# Fitting a nanobody to an ABM domain-containing protein

A site that mixes nonpolar and charged groups poses two chemical problems at once. A binder has to cover the nonpolar surface closely enough to exclude water, while leaving each polar group either solvated or paired with a partner. The target here, an ABM domain-containing protein from Actinomycetes, presented such a site to a nanobody. Every structure and binding outcome described below came from computational prediction, and none was measured.

Target sequence: MTDNNLDDELCVWTYWVRLDREDEFRRLLAQHWPTLRRLGFVLDEEPMVLRSVEDPPVYVEIFTWASEGMRPAHNHPDVIPIWEGLKALVEVRDEGRSVPGMSFPFYRRIQLQEN

Starting nanobody: QVQLQESGGGLVQSGGSLRLSCAASRNILRFYEMGWYRQAPGNQRELVASISFLGDINYVDSVKGRFTISRDIAENTVYLQMNSLNPEDTAVYYCKGELWEGGTEVDYWGKGTQVTVSS

Predicted starting complex, target first:
């Protein structure tokens, strides 16, 4: 396991969840990171999972891929059904988006100077 | 700074086949979607085929059954296999990658590759 103290890449998965499908979404999302962790595809740092304060619901799942975890996840029989299920529970809210109801941006962790 | 480089275009007779490649300078799994667009002279650029981060594929109706988009994740390359070409497919074909970067949606385009189908 690589020791990453600074500048780690975090992926920020965002889900625009269908109104009234949140219970099903939460149950499926609860399987997502633990499955990836069991397979060794993500770092052993528990994810941050957030829901928007206001409706319509937006969920955010923040975690870090293991160095070589992202590629095998895309072919794994335990992962693919979870992703297909999550995709079925989201909706498009921005006509300009090419990936309906989800996004997967990456951010780098940075350290700010102390005063 | 992503670079996309198309190759595989050329001149082909009607009924022929070509395979286009788009090599990316970055891991293609960072893109929400990658795709092929085409532009014939005097027309607007139009979507031909796309593949999402999760592997969802879309085609414009005029190419369904004739064109196949695919990707090689290990080689950071997206392909367009074009079969049963007809003169109406003549255009410059562009590779596009769409990603969310630094809080902004960013589109990257290749320079294009010419496909010419003779009757």
């Amino acid at each position: 396991m690589t020791d990453n103290n600074l500048d780690d890449e975090l992926c920020v998965w965002t889900y625009w969840v269908r109104l009234d499908r949140e219970d099903e979404f939460r149950r499926l999302l609860a399987q997502h990171w633990p499955t990836l962790r069991r397979l060794g595809f993500v770092l052993d740092e528990e994810p941050m999972v957030l829901r928007s304060v206001e409706d319509p619901p937006v969920y955010v799942e923040i975690f870090t891929w293991a160095s070589e975890g992202m590629r095998p996840a895309h072919n794994h029989p335990d992962v693919i059904p979870i992703w297909e299920g999550l995709k079925a529970l989201v909706e498009v809210r921005d006509e300009g988006r090419s990936v309906p109801g989800m996004s997967f941006p990456f951010y780098r962790r940075i350290q700010l100077q102390e005063n | 700074q992503v670079q996309l480089q198309e190759s595989g275009g050329g001149l082909v007779q009607s009924g022929g086949s070509l395979r286009l490649s788009c090599a990316a300078s970055r891991n293609i799994l960072r893109f929400y979607e990658m795709g092929w667009y085409r532009q014939a002279p005097g027309n607007q650029r139009e979507l031909v085929a796309s593949i999402s981060f999760l592997g969802d594929i879309n085609y414009v109706d005029s190419v369904k059954g004739r064109f196949t988009i695919s990707r090689d994740i290990a080689e950071n390359t997206v392909y367009l296999q074009m079969n049963s070409l007809n003169p109406e497919d003549t255009a410059v074909y562009y590779c596009k990658g769409e990603l969310w970067e630094g809080g902004t949606e960013v589109d990257y385009w290749g320079k294009g590759t010419q496909v010419t189908v003779s009757s």

Residues were numbered sequentially along each chain, without an antibody numbering scheme. Each variant carried mutations in the nanobody and was compared with its parent, the best design up to that point, called the working design.

## The nonpolar surface and its rim

The first variant had glycine in place of Arg30 and lysine in place of Leu54, and it scored below the starting design. In CDR1, the first binding loop, Arg30 had formed a salt bridge with target Glu9 and lain against target Phe106. In CDR2, Leu54 had covered the target's Trp83, Met102 and Phe104. The variant could not be placed reliably on the target. Losing an ion pair and bringing a charge to a nonpolar patch were both plausible causes.

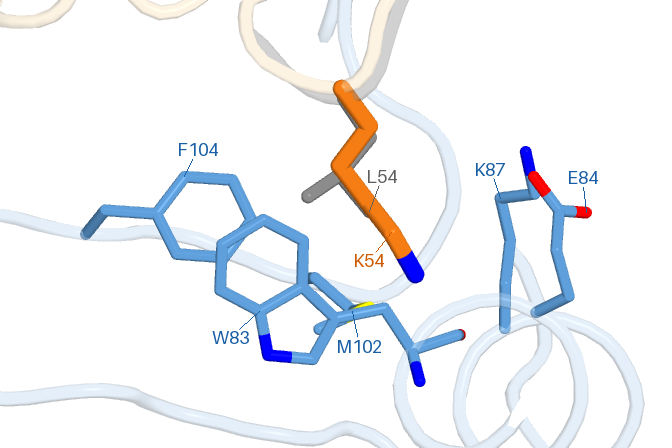
Lysine (orange) in place of Leu54 (gray), overlaid on the earlier design's pose, with target Trp83, Met102 and Phe104 in blue. Each close-up shows one of several predicted models, with close polar atoms joined by dashes; the text counts only contacts that most of the models share.

Aspartate in place of Glu105, in CDR3, left predicted affinity about the same. Both acids formed a salt bridge with target Arg97, so the side chain could apparently lose a methylene group and still reach its partner. The starting design was retained.

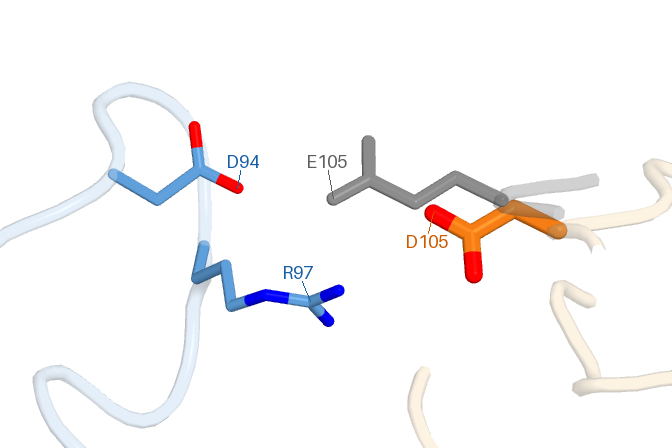
Aspartate in place of Glu105, with target Asp94 and Arg97.

Valine in place of Leu29, together with alanine in place of Tyr32, was predicted to impair binding. Within CDR1, Leu29 had rested on the target's helical residues Met70, Arg71 and His74, and Tyr32 on its Val99 and Phe104. Both mutations removed nonpolar bulk and may have left those surfaces poorly covered, although no dependable model of the complex emerged to show it.

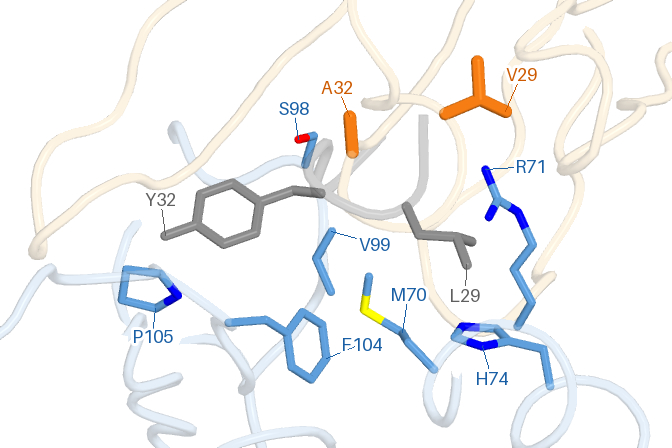
Valine in place of Leu29 and alanine in place of Tyr32, overlaid on the earlier pose with target Met70, His74, Val99 and Phe104.

With phenylalanine in place of Leu29, arginine in place of Leu54 and tyrosine in place of Asp56, predicted affinity fell. The binding geometry was uncertain, and any of the mutations could have contributed. Position 29 became bulkier beside the target's helix, position 54 again brought a charge toward target Trp83, and CDR2 lost the acid that had paired with target Lys87.

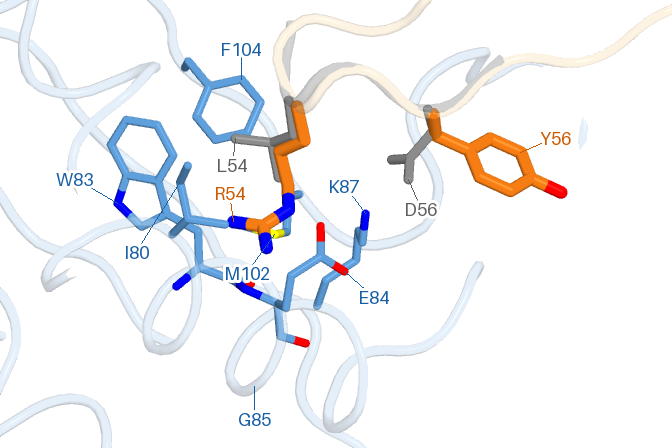
Arginine in place of Leu54 and tyrosine in place of Asp56, superimposed on the earlier pose with target Trp83, Glu84 and Lys87.

## The target's loop around Arg97

A variant with phenylalanine in place of Tyr32 scored about level with the starting design, which remained the working design. The ring now lay against target Ser98, whereas the tyrosine had contacted target Val99 and Phe104. Neither the hydroxyl nor that exact packing seemed essential.

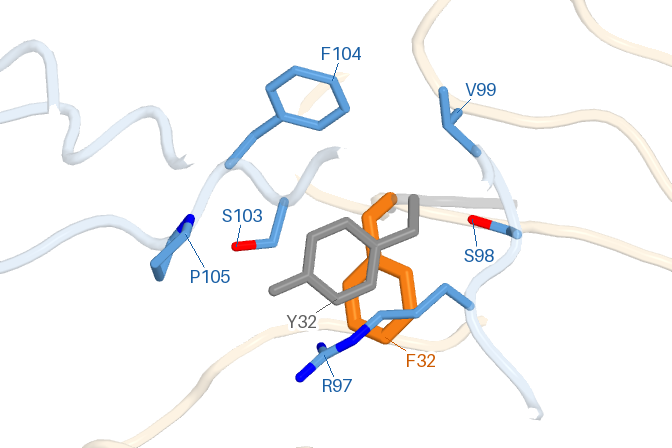
Phenylalanine in place of Tyr32, with target Ser98, Val99 and Phe104.

With aspartate in place of Trp100, predicted affinity rose sharply. The CDR3 tryptophan had leaned on target Pro105, whereas the aspartate formed a salt bridge with target Arg97 and a hydrogen bond to target Ser103. The binder's Tyr32 also gained contacts with that arginine and with the backbone of target Val99. This loop evidently suited a small acid with polar partners better than a large ring. The variant became the working design.

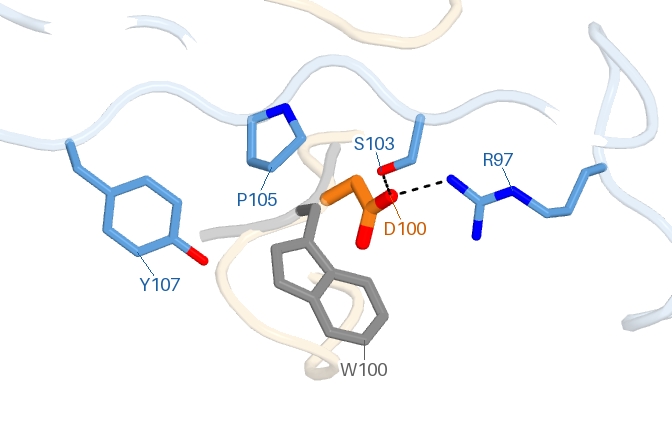
Aspartate in place of Trp100, with target Arg97, Ser103 and Pro105.

Aspartate in place of Glu105, tried on this new background, was expected to hurt binding. Glu105 no longer had a steady target contact, and the shorter acid gained a salt bridge with target Arg97. Meanwhile, the binder's Tyr32 lost its contacts with that arginine and the backbone of target Val99. These exchanges did not clearly explain the decline, but a previously neutral mutation had become unfavorable after a change elsewhere in CDR3.

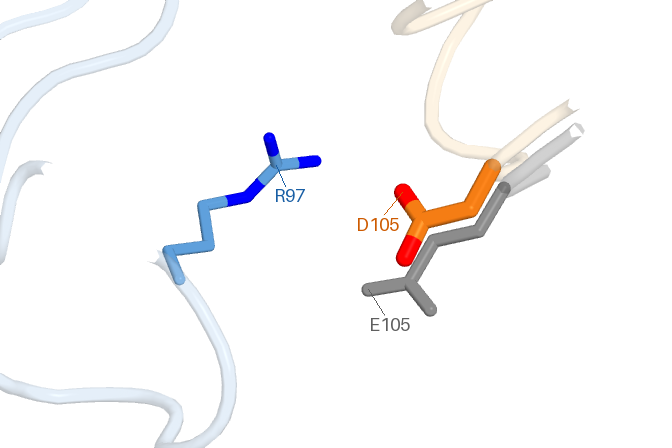
Aspartate in place of Glu105, with target Arg97.

The next variant combined serine in place of Leu29, threonine in place of Tyr32 and aspartate in place of Glu105, and it scored below the working design. Ser29 still reached target Met70 and His74 but lost Arg71. Thr32 gave up the tyrosine's hydrogen bonds and, like Asp105, only grazed the target's loop. Thinner coverage by CDR1 was a possible cause, though no mutation could be singled out.

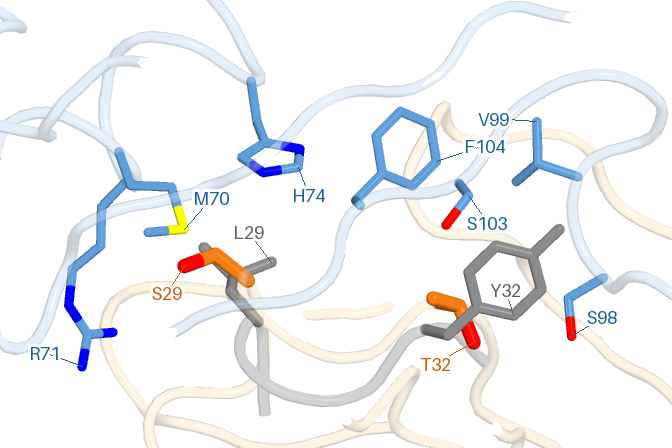
Threonine in place of Tyr32 and serine in place of Leu29, with target Met70, His74, Ser98 and Phe104.

Arginine in place of Leu29, serine in place of Glu33 and tryptophan in place of Leu54 brought a large decrease in predicted affinity. Arg29 lost the leucine's contact with target Arg71, perhaps through repulsion between like charges. Ser33, in CDR1, lacked the glutamate's hydrogen bond to target Ser98. Trp54 reached target Trp13 but left Phe104, and its own effect could not be separated from the others.

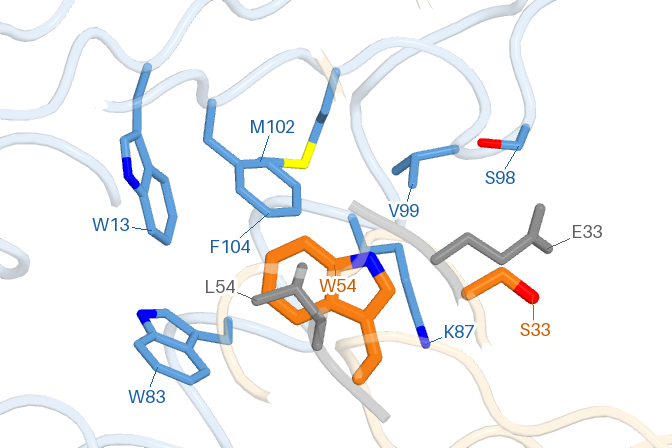
Tryptophan in place of Leu54 and serine in place of Glu33, with target Trp13, Trp83, Ser98 and Phe104.

Glycine in place of Asp100, paired with aspartate in place of Thr104, was predicted to impair binding severely. Glycine merely brushed target Pro105, and the bonds to target Arg97 and Ser103 were gone. The binder's position 104 made no lasting contact before or after. An acid elsewhere in CDR3 preserved the net charge but apparently could not replace one positioned beside its partners.

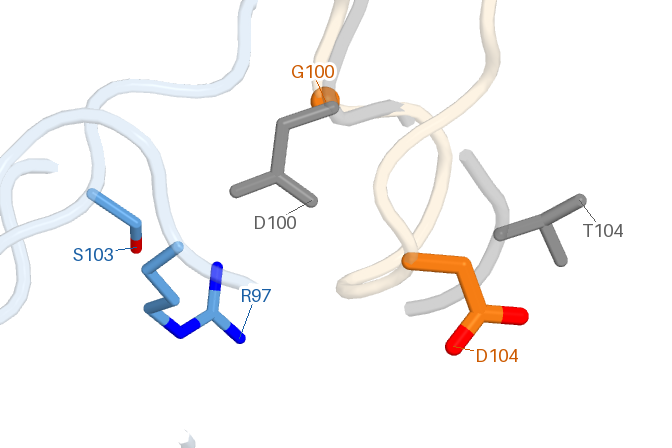
Glycine in place of Asp100 and aspartate in place of Thr104, with target Arg97 and Ser103.

## The aromatic patch and its polar neighbors

Predicted affinity fell steeply with tryptophan in place of Tyr32 and arginine in place of both Phe53 and Leu54. In CDR2, Phe53 had contacted the target's Trp13, Met70, His74 and Phe104, while Leu54 covered the adjoining surface around its Trp83 and Lys87. No convincing complex was predicted. Burying two positive charges there would probably be costly, and the larger ring at position 32 may also have fitted the target's loop poorly.

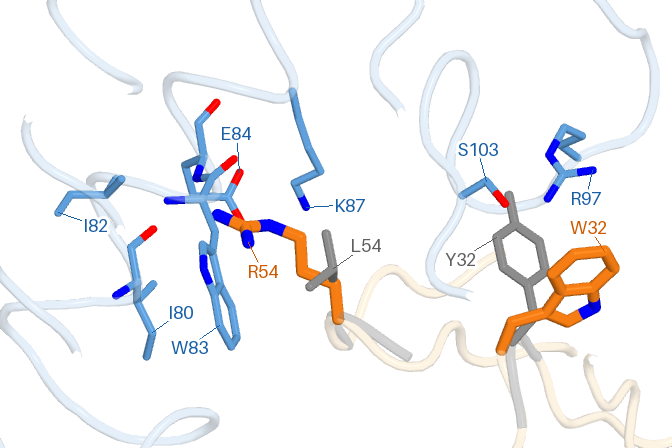
Arginine in place of Leu54 and tryptophan in place of Tyr32, overlaid on the earlier pose with target Trp83, Lys87 and Arg97.

Valine in place of Tyr32 made little difference to predicted affinity and was not carried forward. The tyrosine's hydrogen bonds to target Arg97 and the backbone of target Val99 and Met102 disappeared, while valine settled against the target's Ser98, Val99 and Phe104. New hydrogen bonds may have compensated, from binder Glu98 to target Ser98 and from the backbone of binder Gly103 to target Arg97. A residue rich in contacts had proved replaceable.

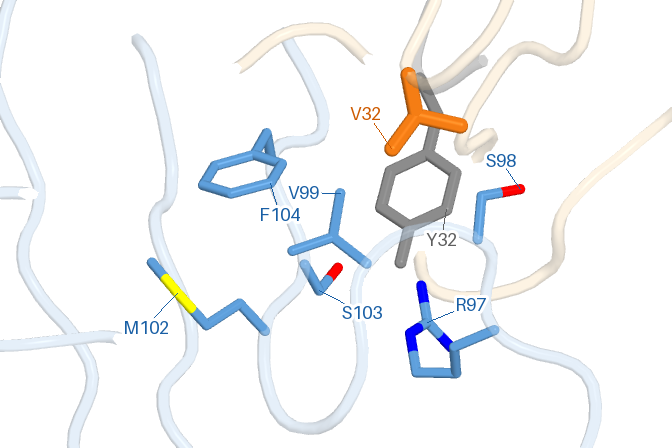
Valine in place of Tyr32, with target Arg97, Ser98, Val99 and Phe104.

A variant with aspartate in place of Arg30 and glutamate in place of Asp100 scored far below the working design. Asp30 still touched target Phe106, but the salt bridge with target Glu9 was lost. Glu100 kept the bonds to target Arg97 and Ser103, although binder Tyr32 lost its hydrogen bonds to the target's backbone. The charge reversal seemed the likelier cause, but a cost from the longer acid could not be excluded.

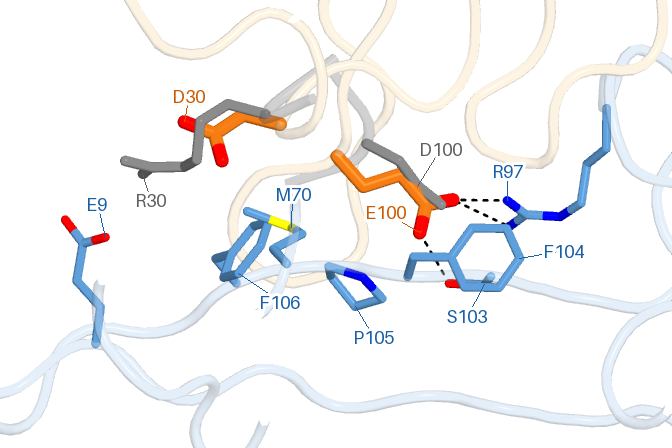
Glutamate in place of Asp100 and aspartate in place of Arg30, with target Glu9, Arg97, Ser103 and Phe106.

Together, arginine in place of Asn27, leucine in place of Phe53 and asparagine in place of Asp56 were expected to hurt binding greatly. Asn27, in CDR1, had only skimmed target Met70 and Arg71. The other mutations removed an aromatic ring from beside target Trp13 and His74 and neutralized the partner of target Lys87. Those losses may have mattered more, but the variant's placement was too uncertain to tell.

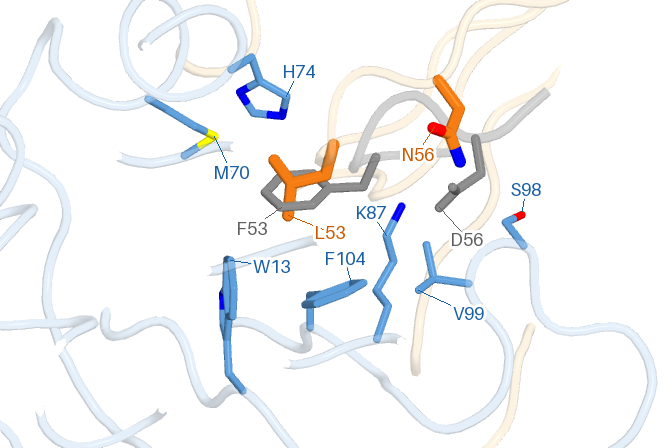
Leucine in place of Phe53 and asparagine in place of Asp56, with target Trp13, His74, Lys87 and Phe104.

With tyrosine in place of Phe53, glutamate in place of Asp56 and tryptophan in place of Asp100, predicted affinity decreased sharply. Again there was no reliable complex to inspect. Restoring tryptophan removed the acid that had bonded to target Arg97 and Ser103, which probably explained part of the decline. The effects of the added hydroxyl at position 53 and the longer acid at position 56 remained unresolved.

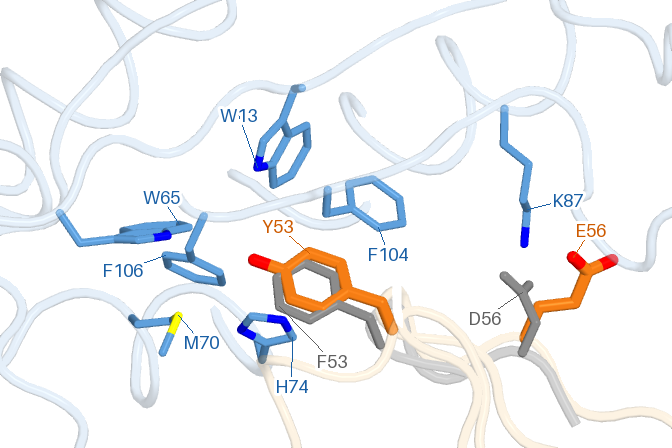
Tyrosine in place of Phe53 and glutamate in place of Asp56, with target Trp13, Met70, His74 and Lys87.

Phenylalanine in place of Leu54, glutamate in place of Leu99 and aspartate in place of Glu105 were together predicted to improve binding. Phe54 kept the leucine's contacts with target Trp83, Lys87, Met102 and Phe104 and added Trp13 and Val99. The binder's neighboring Phe53 now reached target Trp83 as well. In CDR3, position 99 had no steady partner before or after, and Asp105 lightly touched target Gly96 and Arg97. Fuller aromatic packing was the likeliest explanation, though this variant did not isolate it. All three mutations entered the working design.

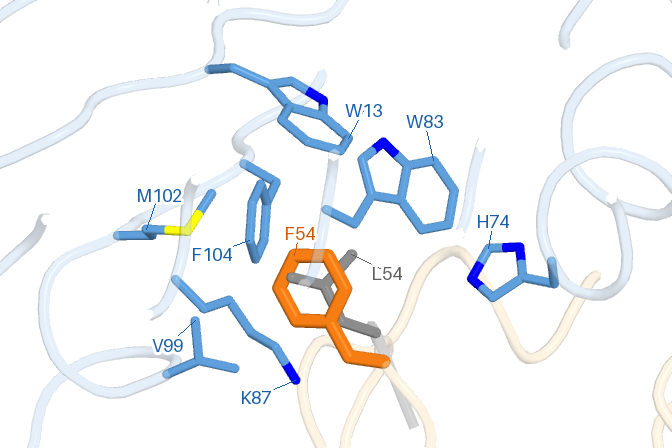
Phenylalanine in place of Leu54, with target Trp13, Trp83, Val99, Met102 and Phe104.

## From the CDR1 edge to the center of the site

Arginine in place of Asn27, serine in place of Arg30 and glycine in place of Tyr32 lowered predicted affinity. Asn27 had lain against target Leu6, and its replacement took over the salt bridge with target Glu9. However, Ser30 scarcely reached target Phe106, and Gly32 kept only slight contact with target Ser98, Val99 and Phe104. The binder's Leu29 and framework residues Ile73 and Asn76 also lost interactions with target Arg71. Relocating the ion pair apparently did not make up for these losses.

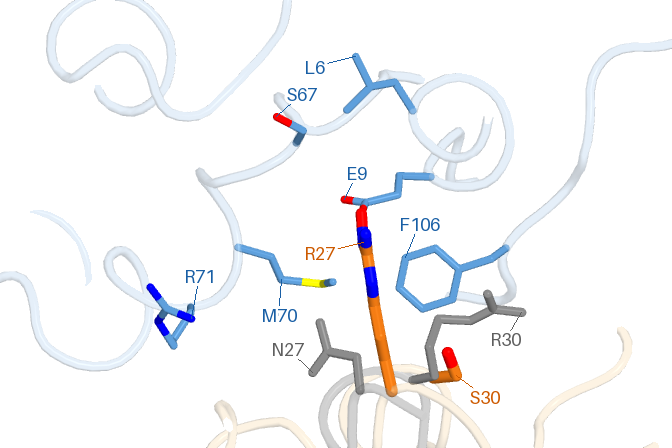
Arginine in place of Asn27 and serine in place of Arg30, with target Leu6, Glu9, Arg71 and Phe106.

With threonine in place of both Tyr32 and Glu98, predicted affinity increased. Thr32 retained the tyrosine's contact with target Phe104 and formed a hydrogen bond to target Ser98. Thr98, in CDR3, just brushed that serine, whereas Glu98 had lacked a steady partner. Binder Asp100 gained hydrogen bonds to target Ser103 and the backbone of target Phe104, and binder Asp105 formed a salt bridge with target Arg97. The smaller side chains may have let CDR3 settle more closely, but neither could be credited alone. Both were carried into the working design.

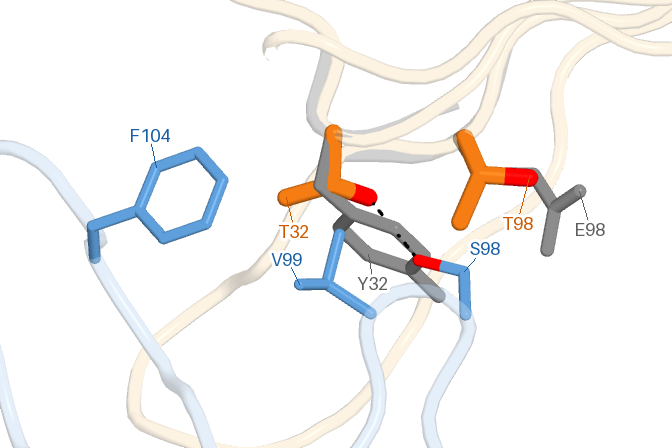
Threonine in place of both Tyr32 and Glu98, with target Ser98, Val99 and Phe104.

A variant with leucine in place of Phe54 scored far below the working design. Leucine failed to reach target Trp13 and Val99, binder Phe53 lost contact with target Trp83, and binder Asp100 lost its hydrogen bond to the target's backbone. This single reversal isolated the value of phenylalanine in this background, and suggested that the ring both filled the patch and supported the contacts around it.

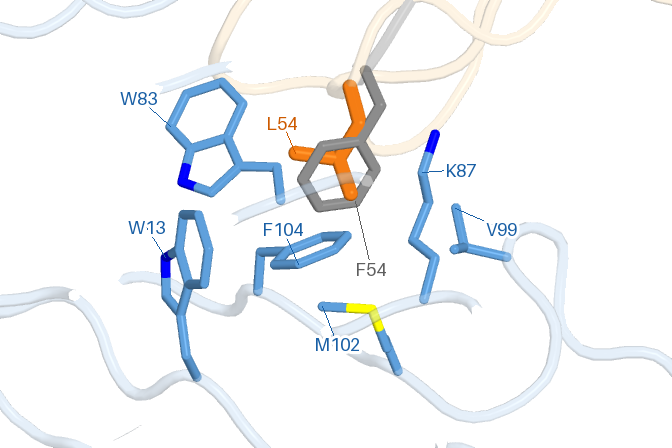
Leucine in place of Phe54, with target Trp13, Trp83, Val99, Met102 and Phe104.

## The interface as a whole

The best design had threonine in place of Tyr32 and Glu98, phenylalanine in place of Leu54, glutamate in place of Leu99, and aspartate in place of Trp100 and Glu105. It scored far above the starting nanobody, and its interface was predicted with confidence.

Final nanobody: QVQLQESGGGLVQSGGSLRLSCAASRNILRFTEMGWYRQAPGNQRELVASISFFGDINYVDSVKGRFTISRDIAENTVYLQMNSLNPEDTAVYYCKGTEDEGGTDVDYWGKGTQVTVSS

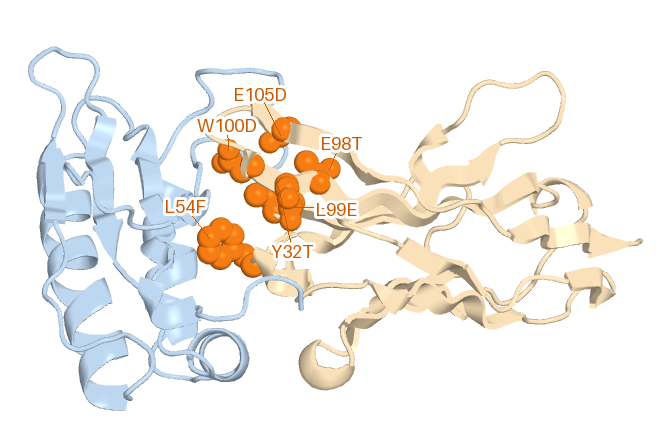
The final complex, with the target in pale blue, the binder in pale orange and side chains that differ from the start as orange spheres.

The predictions favored an aromatic center bordered by well-placed charges. The clearest preferences, each isolated by a single mutation, were for binder Phe54 over leucine against the target's Trp13, Trp83, Met102 and Phe104, and for binder Asp100 over tryptophan beside the target's Arg97 and Ser103.

Combined mutations gave less direct support for keeping the binder's Phe53 on the aromatic patch and its nonpolar Leu29 against the target's helix. The same held for three polar pairings: Arg30 with target Glu9, Glu33 with target Ser98, and Asp56 with target Lys87. Binder position 32 did not need a ring, since valine was tolerated and threonine was favored when accompanied by Thr98. The value of the binder's Asp105 depended on its surroundings.

The predictions disfavored variants that put positive charge at binder position 53 or 54, trimmed several CDR1 contact residues at once, gave up Arg30 or Asp56, or removed the acid from position 100.